Shaping a nanobody against a DUF2849 protein

The target was a DUF2849 domain-containing protein from Hyphomicrobiales, possibly a single domain of it: MKVLTANRLKDGEVVYYNHAEGWTPTFAGASIARDTETVETLQKTGAAAAARNEVVDVNLIDVMHDGDDIKPLRLREIIRASGPTTHPQFAR

The starting binder was a nanobody, numbered here sequentially along its chain: QVQLQESGGGLVQAGGSLRLSCAASGQTSSLAEMGWFRQAPGKEREFVALIQKAFDSTYYADSVQGRFTISRDNAETTVYLQMNSLKPEDTAVYYCAAAKYLPGGRAEYYDYWGQGTQVTVSS

A model of the two together, with the target as the first chain:
């Protein structure tokens, strides 16, 4: 299972892609790709956003179940999802 | 590589219904999102509805929510817009659009466009 993440160009905020709402600062709101075709679609979506200077450092990260919730597989991505935000109203 | 052709436009009285079709041809297996936009004379092109393959999701502009329904056939090469309870303000040229990623209704992100089909709703 994978999630699309990037940094918003204008403020450096860590963001996650949601197919209904676009780039969101919360990991919990991220759309989850469960098959190869969906992973490719998210990869292209991230590339298009980067080409239009909306985001940088586009990446597909591995995620796994944590009970009823989803969490990043790698520690660096767990820390990144819970790190400080430039928008305090969207505290993680 | 991908060509889009709209059909089904026409003249209809207020309260009536029309069904638009958008046939895709070419390299259609890679299309991830298809949608409908409309443009009335003197106005900017506005989002109407979209359908996403990857998440099996549909989204509508507020002005058409509950009246219009977007769908696609099993082969995913034709997308339909069922328009019910039509109003004079729905009068516009309707355009089909598509991309190999998820534009999310932002017109400038769609790579493929049809020529448009006229819908005229008389009062």
């Amino acid at each position: 299972m994978k999630v699309l993440t990037a940094n918003r160009l204008k403020d450096g905020e860590v963001v996650y892609y949601n197919h209904a709402e676009g780039w969101t600062p919360t990991f919990a709101g991220a759309s989850i790709a469960r098959d190869t075709e969906t992973v490719e679609t998210l990869q292209k979506t991230g590339a298009a956003a980067a080409a239009r200077n909306e985001v940088v450092d586009v990446n597909l990260i591995d995620v796994m179940h944590d009970g009823d919730d989803i969490k990043p597989l790698r520690l660096r991505e767990i820390i990144r999802a819970s790190g400080p935000t430039t928008h305090p109203q969207f505290a993680r | 590589q991908v060509q889009l052709q709209e059909s089904g436009g026409g003249l209809v009285q207020a309260g009536g219904s029309l069904r638009l079709s958008c046939a895709a041809s070419g390299q259609t297996s890679s299309l991830a999102e298809m949608g409908w936009f409309r443009q009335a004379p003197g106005k900017e092109r506005e989002f109407v509805a979209l359908i996403q393959k990857a998440f099996d999701s549909t989204y509508y502009a507020d002005s058409v929510q509950g009246r219009f329904t977007i769908s696609r056939d099993n082969a995913e090469t034709t997308v339909y817009l069922q328009m019910n309870s039509l109003k004079p303000e729905d009068t516009a040229v309707y355009y089909c659009a598509a991309a190999k990623y998820l534009p999310g209704g932002r017109a400038e992100y769609y790579d493929y466009w049809g020529q448009g089909t006229q819908v005229t709703v008389s009062s």

The site combined a helical stretch of the target, from Glu37 to Arg52, with the strand and loop around Tyr17, His19 and Ala20. The nanobody's CDR2 met His19 and the start of the helix, while CDR3 lay farther along it and reached the target's Glu54. No experiment stands behind what follows; both structures and outcomes were computed. Every replacement was made in the nanobody, starting from the best version so far, which I will call the working design.

In the opening round, the Ala32Val and Phe55Gly variant showed far poorer predicted binding. Ala32, in CDR1, had rested on the target's Thr41, and Phe55, in CDR2, on its His19, Ser31, Thr38 and Leu42. The variant could not be placed reliably. Losing that broad aromatic surface was a plausible cause, although the valine could also have contributed.

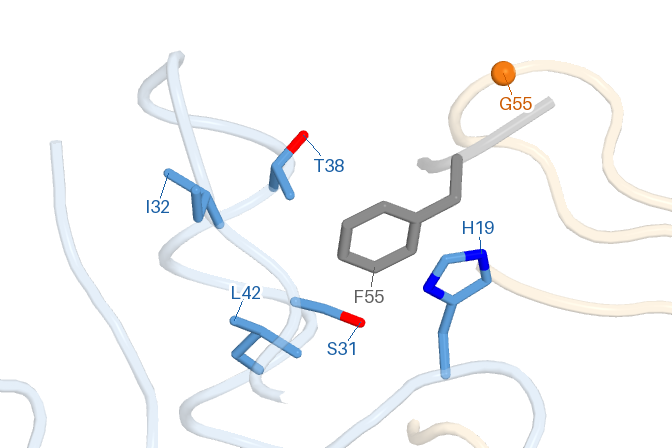
Phe55Gly, overlaid on the earlier pose near His19, Ser31, Thr38 and Leu42, with the old side chain gray, the new residue orange and the target blue. Dashes in these pictures mark polar contacts in a single prediction; the discussion ignores those that don't recur across predictions.

Next came Ala32Ile alone, and the result was a large predicted loss relative to the working design. Isoleucine still touched the target's Thr41, but the binder's Ala54 came away from Thr38. I would infer that the branched side chain was too bulky and disturbed the seating of CDR2.

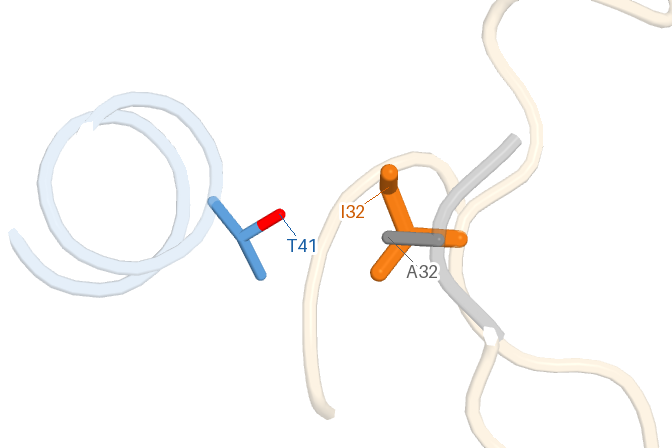
Ala32Ile beside the target's Thr41.

Ala54His with Lys100Asp was predicted to be affinity-neutral. Where alanine had packed on the target's Thr38 and Thr41, histidine also hydrogen-bonded to both and reached Glu37. Position 100, in CDR3, only grazed the helix with either side chain. The added bonds brought no net benefit, and the pair was dropped.

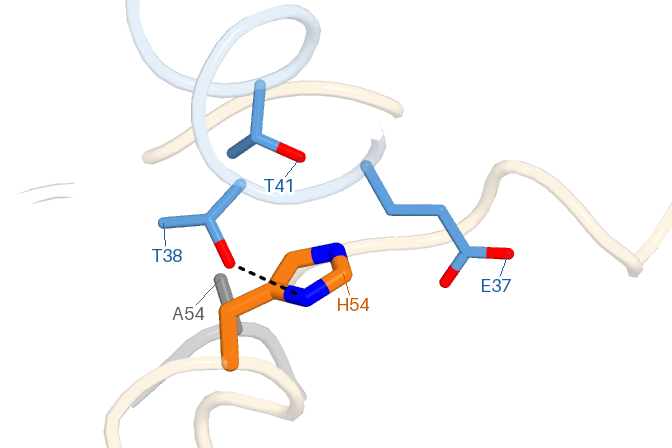
Ala54His with the target's Glu37, Thr38 and Thr41.

The Ala54Gly variant showed poorer predicted binding. Without its methyl group, the residue left the target's Thr41 and merely brushed Thr38, suggesting that this small piece of packing mattered in the starting design.

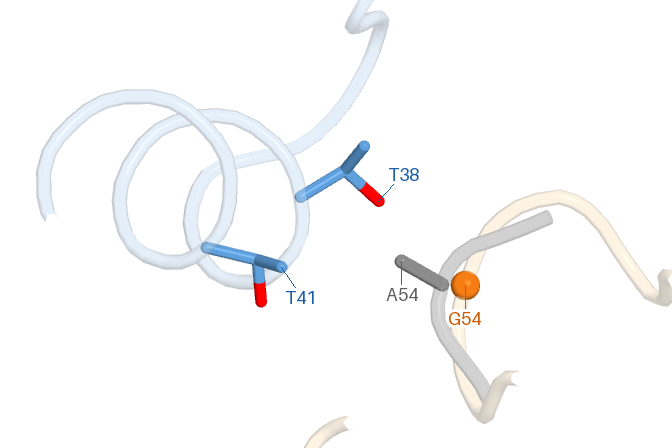
Ala54Gly near the target's Thr38 and Thr41.

When Ala54Gly was combined with Lys100Asp and Asp111Gln, the result was a predicted loss. Glycine traded alanine's packing for a backbone hydrogen bond to the target's Thr38, while positions 100 and 111 made little or no contact. The binder's Leu102 gained His19, and its Arg106 exchanged a salt bridge with Glu54 for a bond to the backbone of Glu21. The loss resembled that with glycine alone.

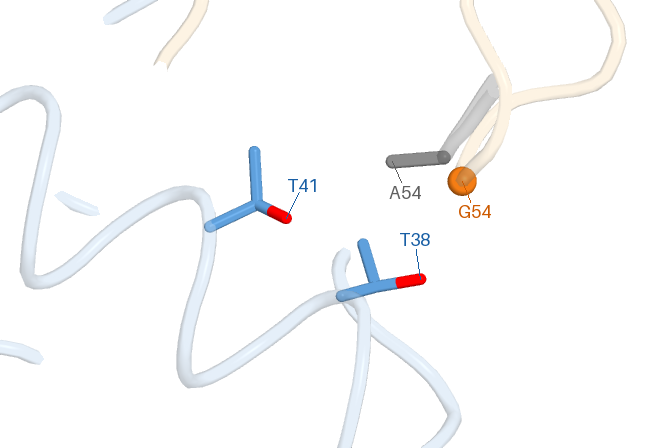
Ala54Gly, from the triple variant, near the target's Thr38 and Thr41.

Phe55Tyr, Tyr59Met and Tyr109Asn together were scored as neutral for predicted affinity. Tyr55 kept most of the ring's packing, leaving the target's Leu42 but hydrogen-bonding to its Ile32 backbone. Met59 stayed on Ala20 without the old bond to His19, and Asn109 gave up Glu54 while bonding to Arg52. The binder also lost its Ala54 contact with Thr41 and its Ser57 bond to His19. Gains and losses may have cancelled, and the working design stood.

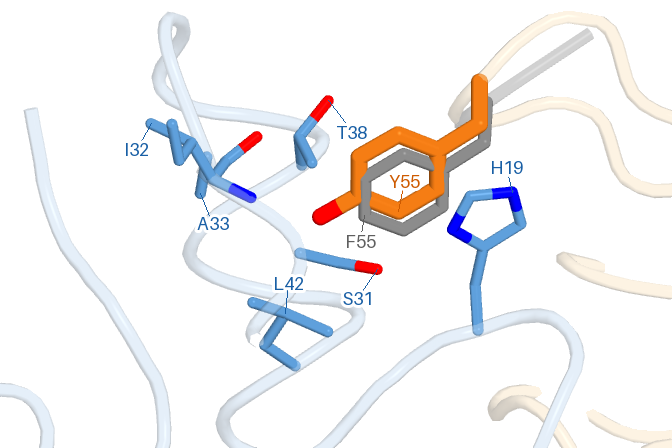
Phe55Tyr among the target's His19, Ser31, Ile32, Thr38 and Leu42.

The Tyr101Glu variant was predicted to bind less well. Glutamate lay on the same target residues as the CDR3 tyrosine, namely Lys44, Thr45 and Ala48, but a charged, flexible chain probably covered them less effectively than a ring. The binder's Arg106 also moved near the like-charged Arg52, and its Tyr109 stopped packing on Glu54.

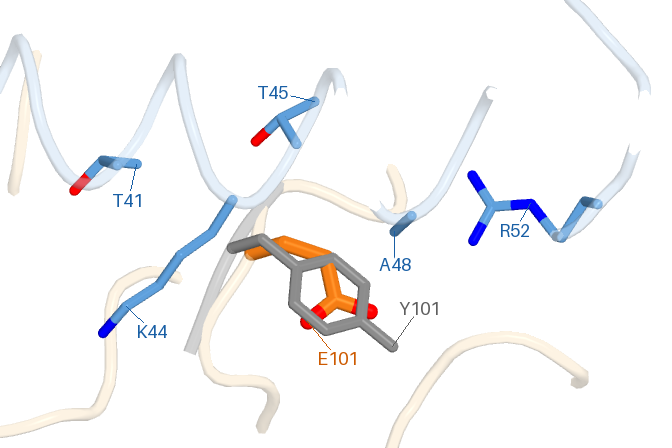
Tyr101Glu against the target's Lys44, Thr45 and Ala48.

For Tyr101Leu, Leu102Ser and Glu108Gln, the calculation gave a large loss in binding. No dependable pose emerged. Leu102 had packed on the target's Tyr17 and Thr41, with backbone bonds to Tyr17 and Thr45, whereas Glu108 had hardly reached Arg52. Shrinking the neighboring side chains at 101 and 102 seemed the likelier cause.

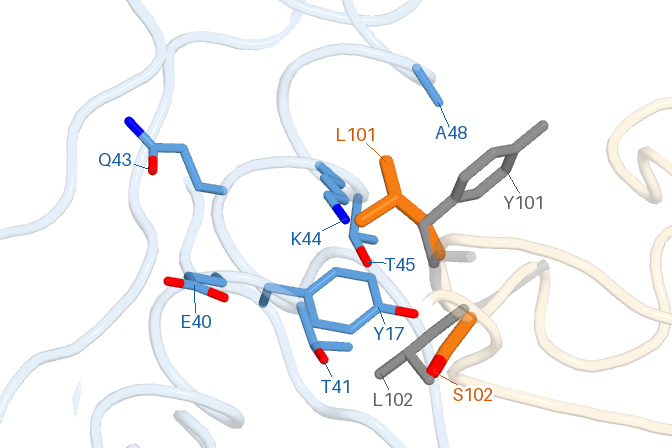
Leu102Ser and Tyr101Leu, overlaid on the earlier pose near the target's Tyr17, Thr41, Lys44, Thr45 and Ala48.

The combination of Phe55Leu, Tyr59Met and Tyr101Arg was predicted to reduce affinity sharply. Its position on the target was uncertain. Met59 had appeared in a neutral variant, so suspicion fell on the rings removed at 55 and 101, the latter replaced by a positive charge beside the target's Lys44.

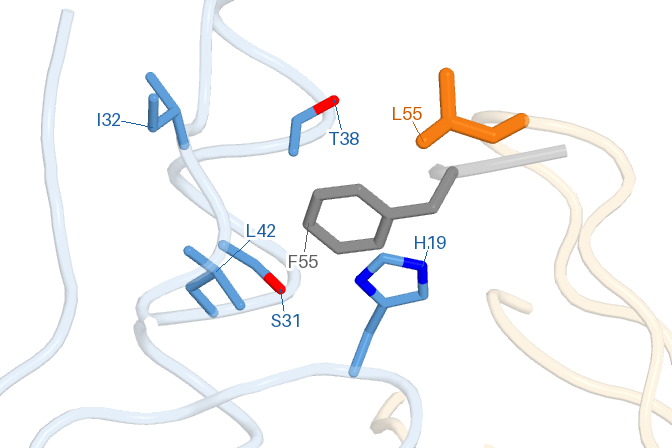
Phe55Leu, overlaid on the earlier pose near the target's His19, Ser31, Thr38 and Leu42.

The Lys53Asn and Ala54Tyr variant showed much weaker modelled binding. Neutral asparagine gave up lysine's salt bridge to the target's Glu37, and tyrosine lay on Glu37 and Thr41, away from Thr38. Either the missing charge or the added bulk could have been responsible.

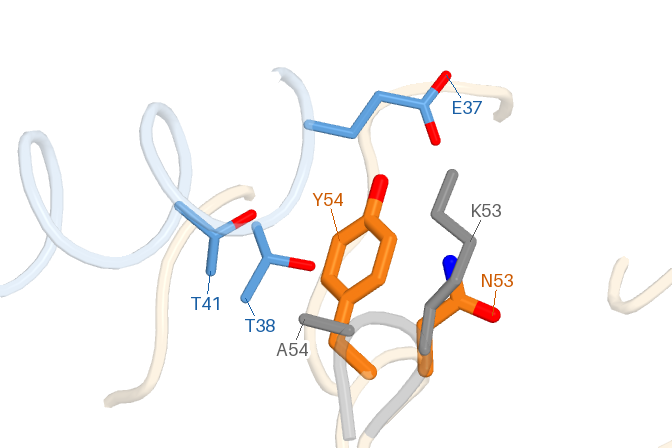
Ala54Tyr and Lys53Asn near the target's Glu37, Thr38 and Thr41.

Lys100Tyr was examined next, and its predicted binding was on a par with the working design. Both side chains only skimmed the target's Lys44. The binder's Arg106 lost its salt bridge to Glu54, which suggested that this bridge was dispensable. The tyrosine was not kept.

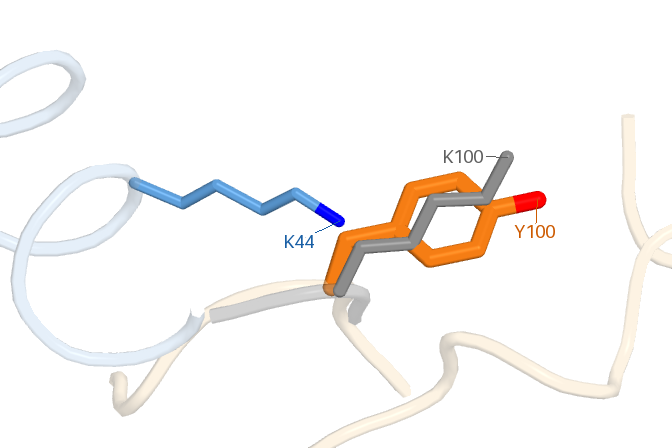
Lys100Tyr near the target's Lys44.

Tyr101Trp with Glu108Asp came out as affinity-reducing in the prediction. Tryptophan covered the target's Lys44, Thr45 and Ala48 as tyrosine had, and position 108 remained at the fringe of Arg52. These unchanged contacts did not explain the loss.

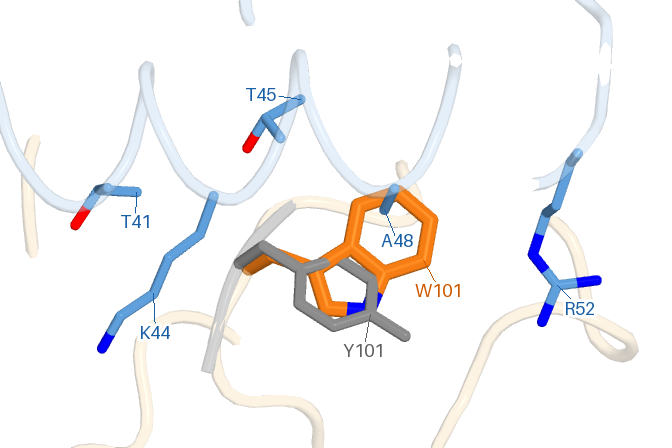
Tyr101Trp against the target's Lys44, Thr45 and Ala48.

The Tyr101Pro variant showed far poorer computed binding. The ring that had covered the target's Lys44, Thr45 and Ala48 was gone, and no credible complex formed. Proline also restricts the backbone, which may have misplaced the adjacent Leu102.

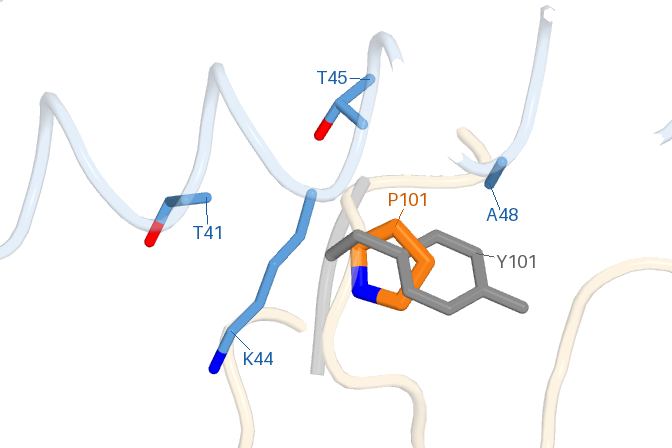
Tyr101Pro, overlaid on the earlier pose near the target's Lys44, Thr45 and Ala48.

For Lys100Asp with Pro103Gly, the result was a predicted gain, and this became the working design. Position 100 still only brushed the target's Lys44, and 103 made no lasting contact. Elsewhere, the binder's Ala54 gained a backbone bond to Thr38 and its Leu102 reached His19, while the Leu102 bond to Tyr17 and the Arg106 salt bridge disappeared. Glycine may have let CDR3 settle differently, and aspartate may have suited the nearby lysine. Neither was tested alone, and Asp100 had brought no gain in earlier combinations.

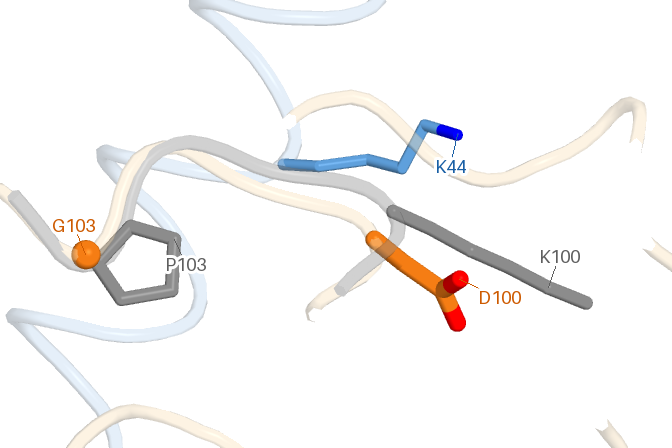
Lys100Asp and Pro103Gly, with the target's Lys44.

Tyr101Gln with Leu102Glu was predicted to be strongly affinity-reducing. The model found no trustworthy arrangement. Polar side chains had replaced both the ring on the helix and the leucine against the target's Tyr17, His19 and Thr41, and burying a charge at the latter spot would probably be costly.

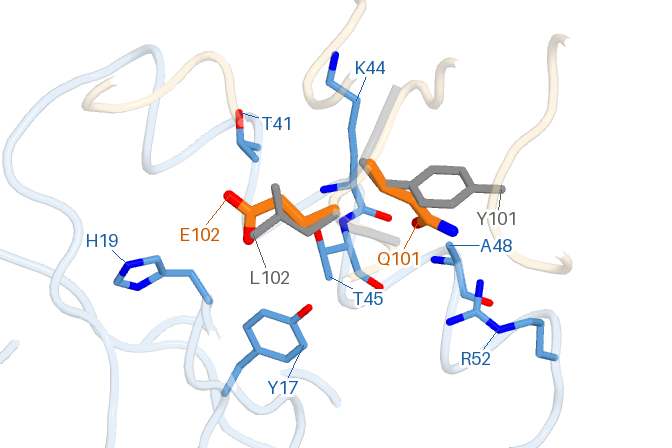
Leu102Glu and Tyr101Gln, overlaid on the earlier pose near the target's Tyr17, His19, Thr41, Lys44, Thr45 and Ala48.

The Gly104Leu variant showed better predicted binding and was carried forward. Glycine had made no stable contact, whereas leucine reached from CDR3 onto the target's Ala20. Since this was a lone replacement, the gain belonged to it, most likely through the new hydrophobic packing.

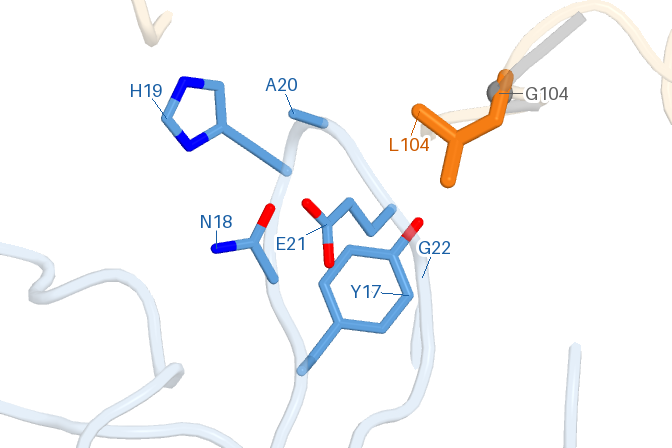
Gly104Leu beside the target's Tyr17 to Gly22, including Ala20.

Ala54Gly was then examined in this background, and the predicted result was parity, so alanine stayed. Its packing on the target's Glu37, Thr38 and Thr41 and its backbone bond gave way to faint contact with Glu37 and Thr38. The methyl group evidently mattered less than before, perhaps because the revised CDR3 provided more support.

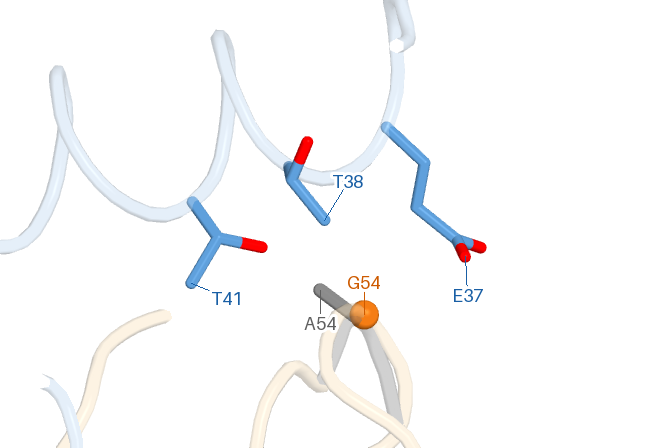
Ala54Gly near the target's Glu37, Thr38 and Thr41.

Ser57Asp, Tyr59Ser and Asp111Gln together were predicted to enhance affinity, and all were kept. Asp57 retained serine's hydrogen bond to the target's His19 and added packing, a reasonable pairing of carboxylate and histidine. Ser59 gave up tyrosine's contacts with His19 and Ala20, and position 111 stayed clear of the target. The binder's Phe55 gained Thr41, while its Ala54 lost Thr41 and the bond to Thr38, and its Gln52 stopped packing on His19. The credit belonged to the set.

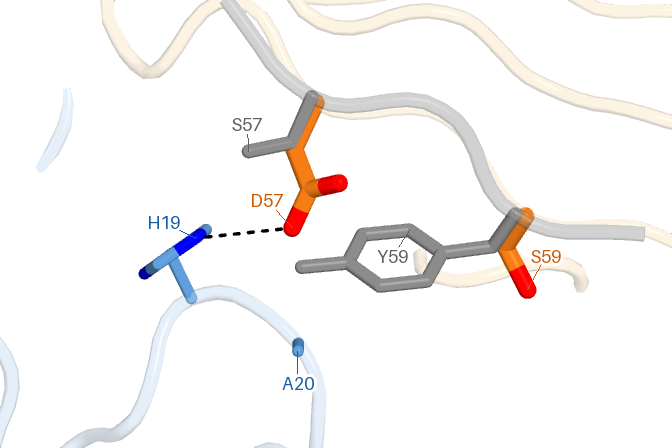
Ser57Asp and Tyr59Ser with the target's His19 and Ala20.

The Ala32Gly, Phe55Ile and Leu104Val variant showed far poorer predicted binding. It had no convincing pose. Ala32 had by then only grazed the target's Thr41, but Phe55 had spanned His19, Ser31, Thr38, Thr41 and Leu42, and Leu104 had covered Ala20. The lost ring was my main suspect, though the effects could not be separated.

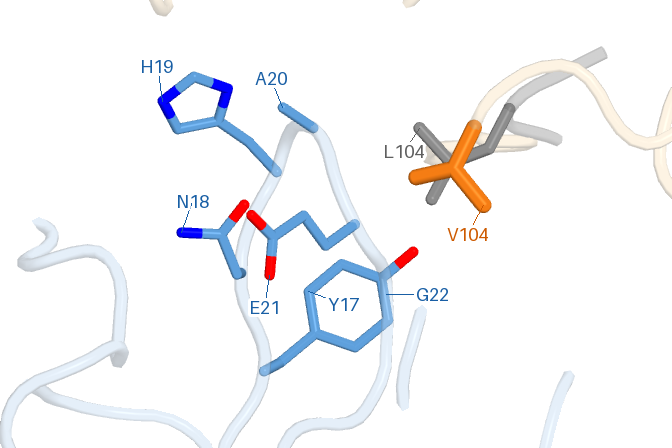
Leu104Val, overlaid on the earlier pose beside the target's Tyr17 to Gly22.

The best design overall therefore carried Ser57Asp, Tyr59Ser, Lys100Asp, Pro103Gly, Gly104Leu and Asp111Gln. It was predicted to bind far better than the start, with a confidently modelled interface.

Its sequence was: QVQLQESGGGLVQAGGSLRLSCAASGQTSSLAEMGWFRQAPGKEREFVALIQKAFDDTSYADSVQGRFTISRDNAETTVYLQMNSLKPEDTAVYYCAAADYLGLGRAEYYQYWGQGTQVTVSS

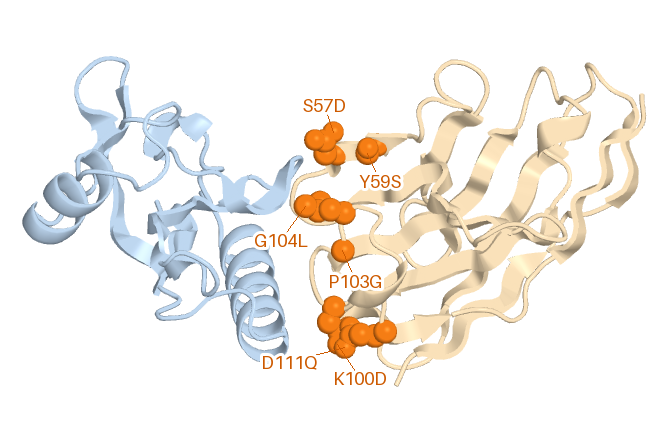
The final complex, with the target pale blue, the binder pale orange and the side chains that differ from the start as orange spheres.

So what did this target want? The predictions favored an aromatic ring at binder position 55, between the target's His19 and its helix; tyrosine at 101, over Lys44, Thr45 and Ala48; and leucine at 102, against Tyr17, His19 and Thr41. They rewarded leucine at 104, on Ala20. Around this core, the favored design used Gln52 and Asp57 to hydrogen-bond with the target's His19, Lys53 to pair with Glu37, and Tyr109 to meet Arg52 and Glu54. It kept alanine at 32 and 54, and had aspartate at 100 together with glycine at 103.

The predictions argued against bulk at 32 and against every replacement tried at 101. They also disfavored, though only within combinations, removing the ring at 55, making 102 polar, and pairing the loss of Lys53 with tyrosine at 54.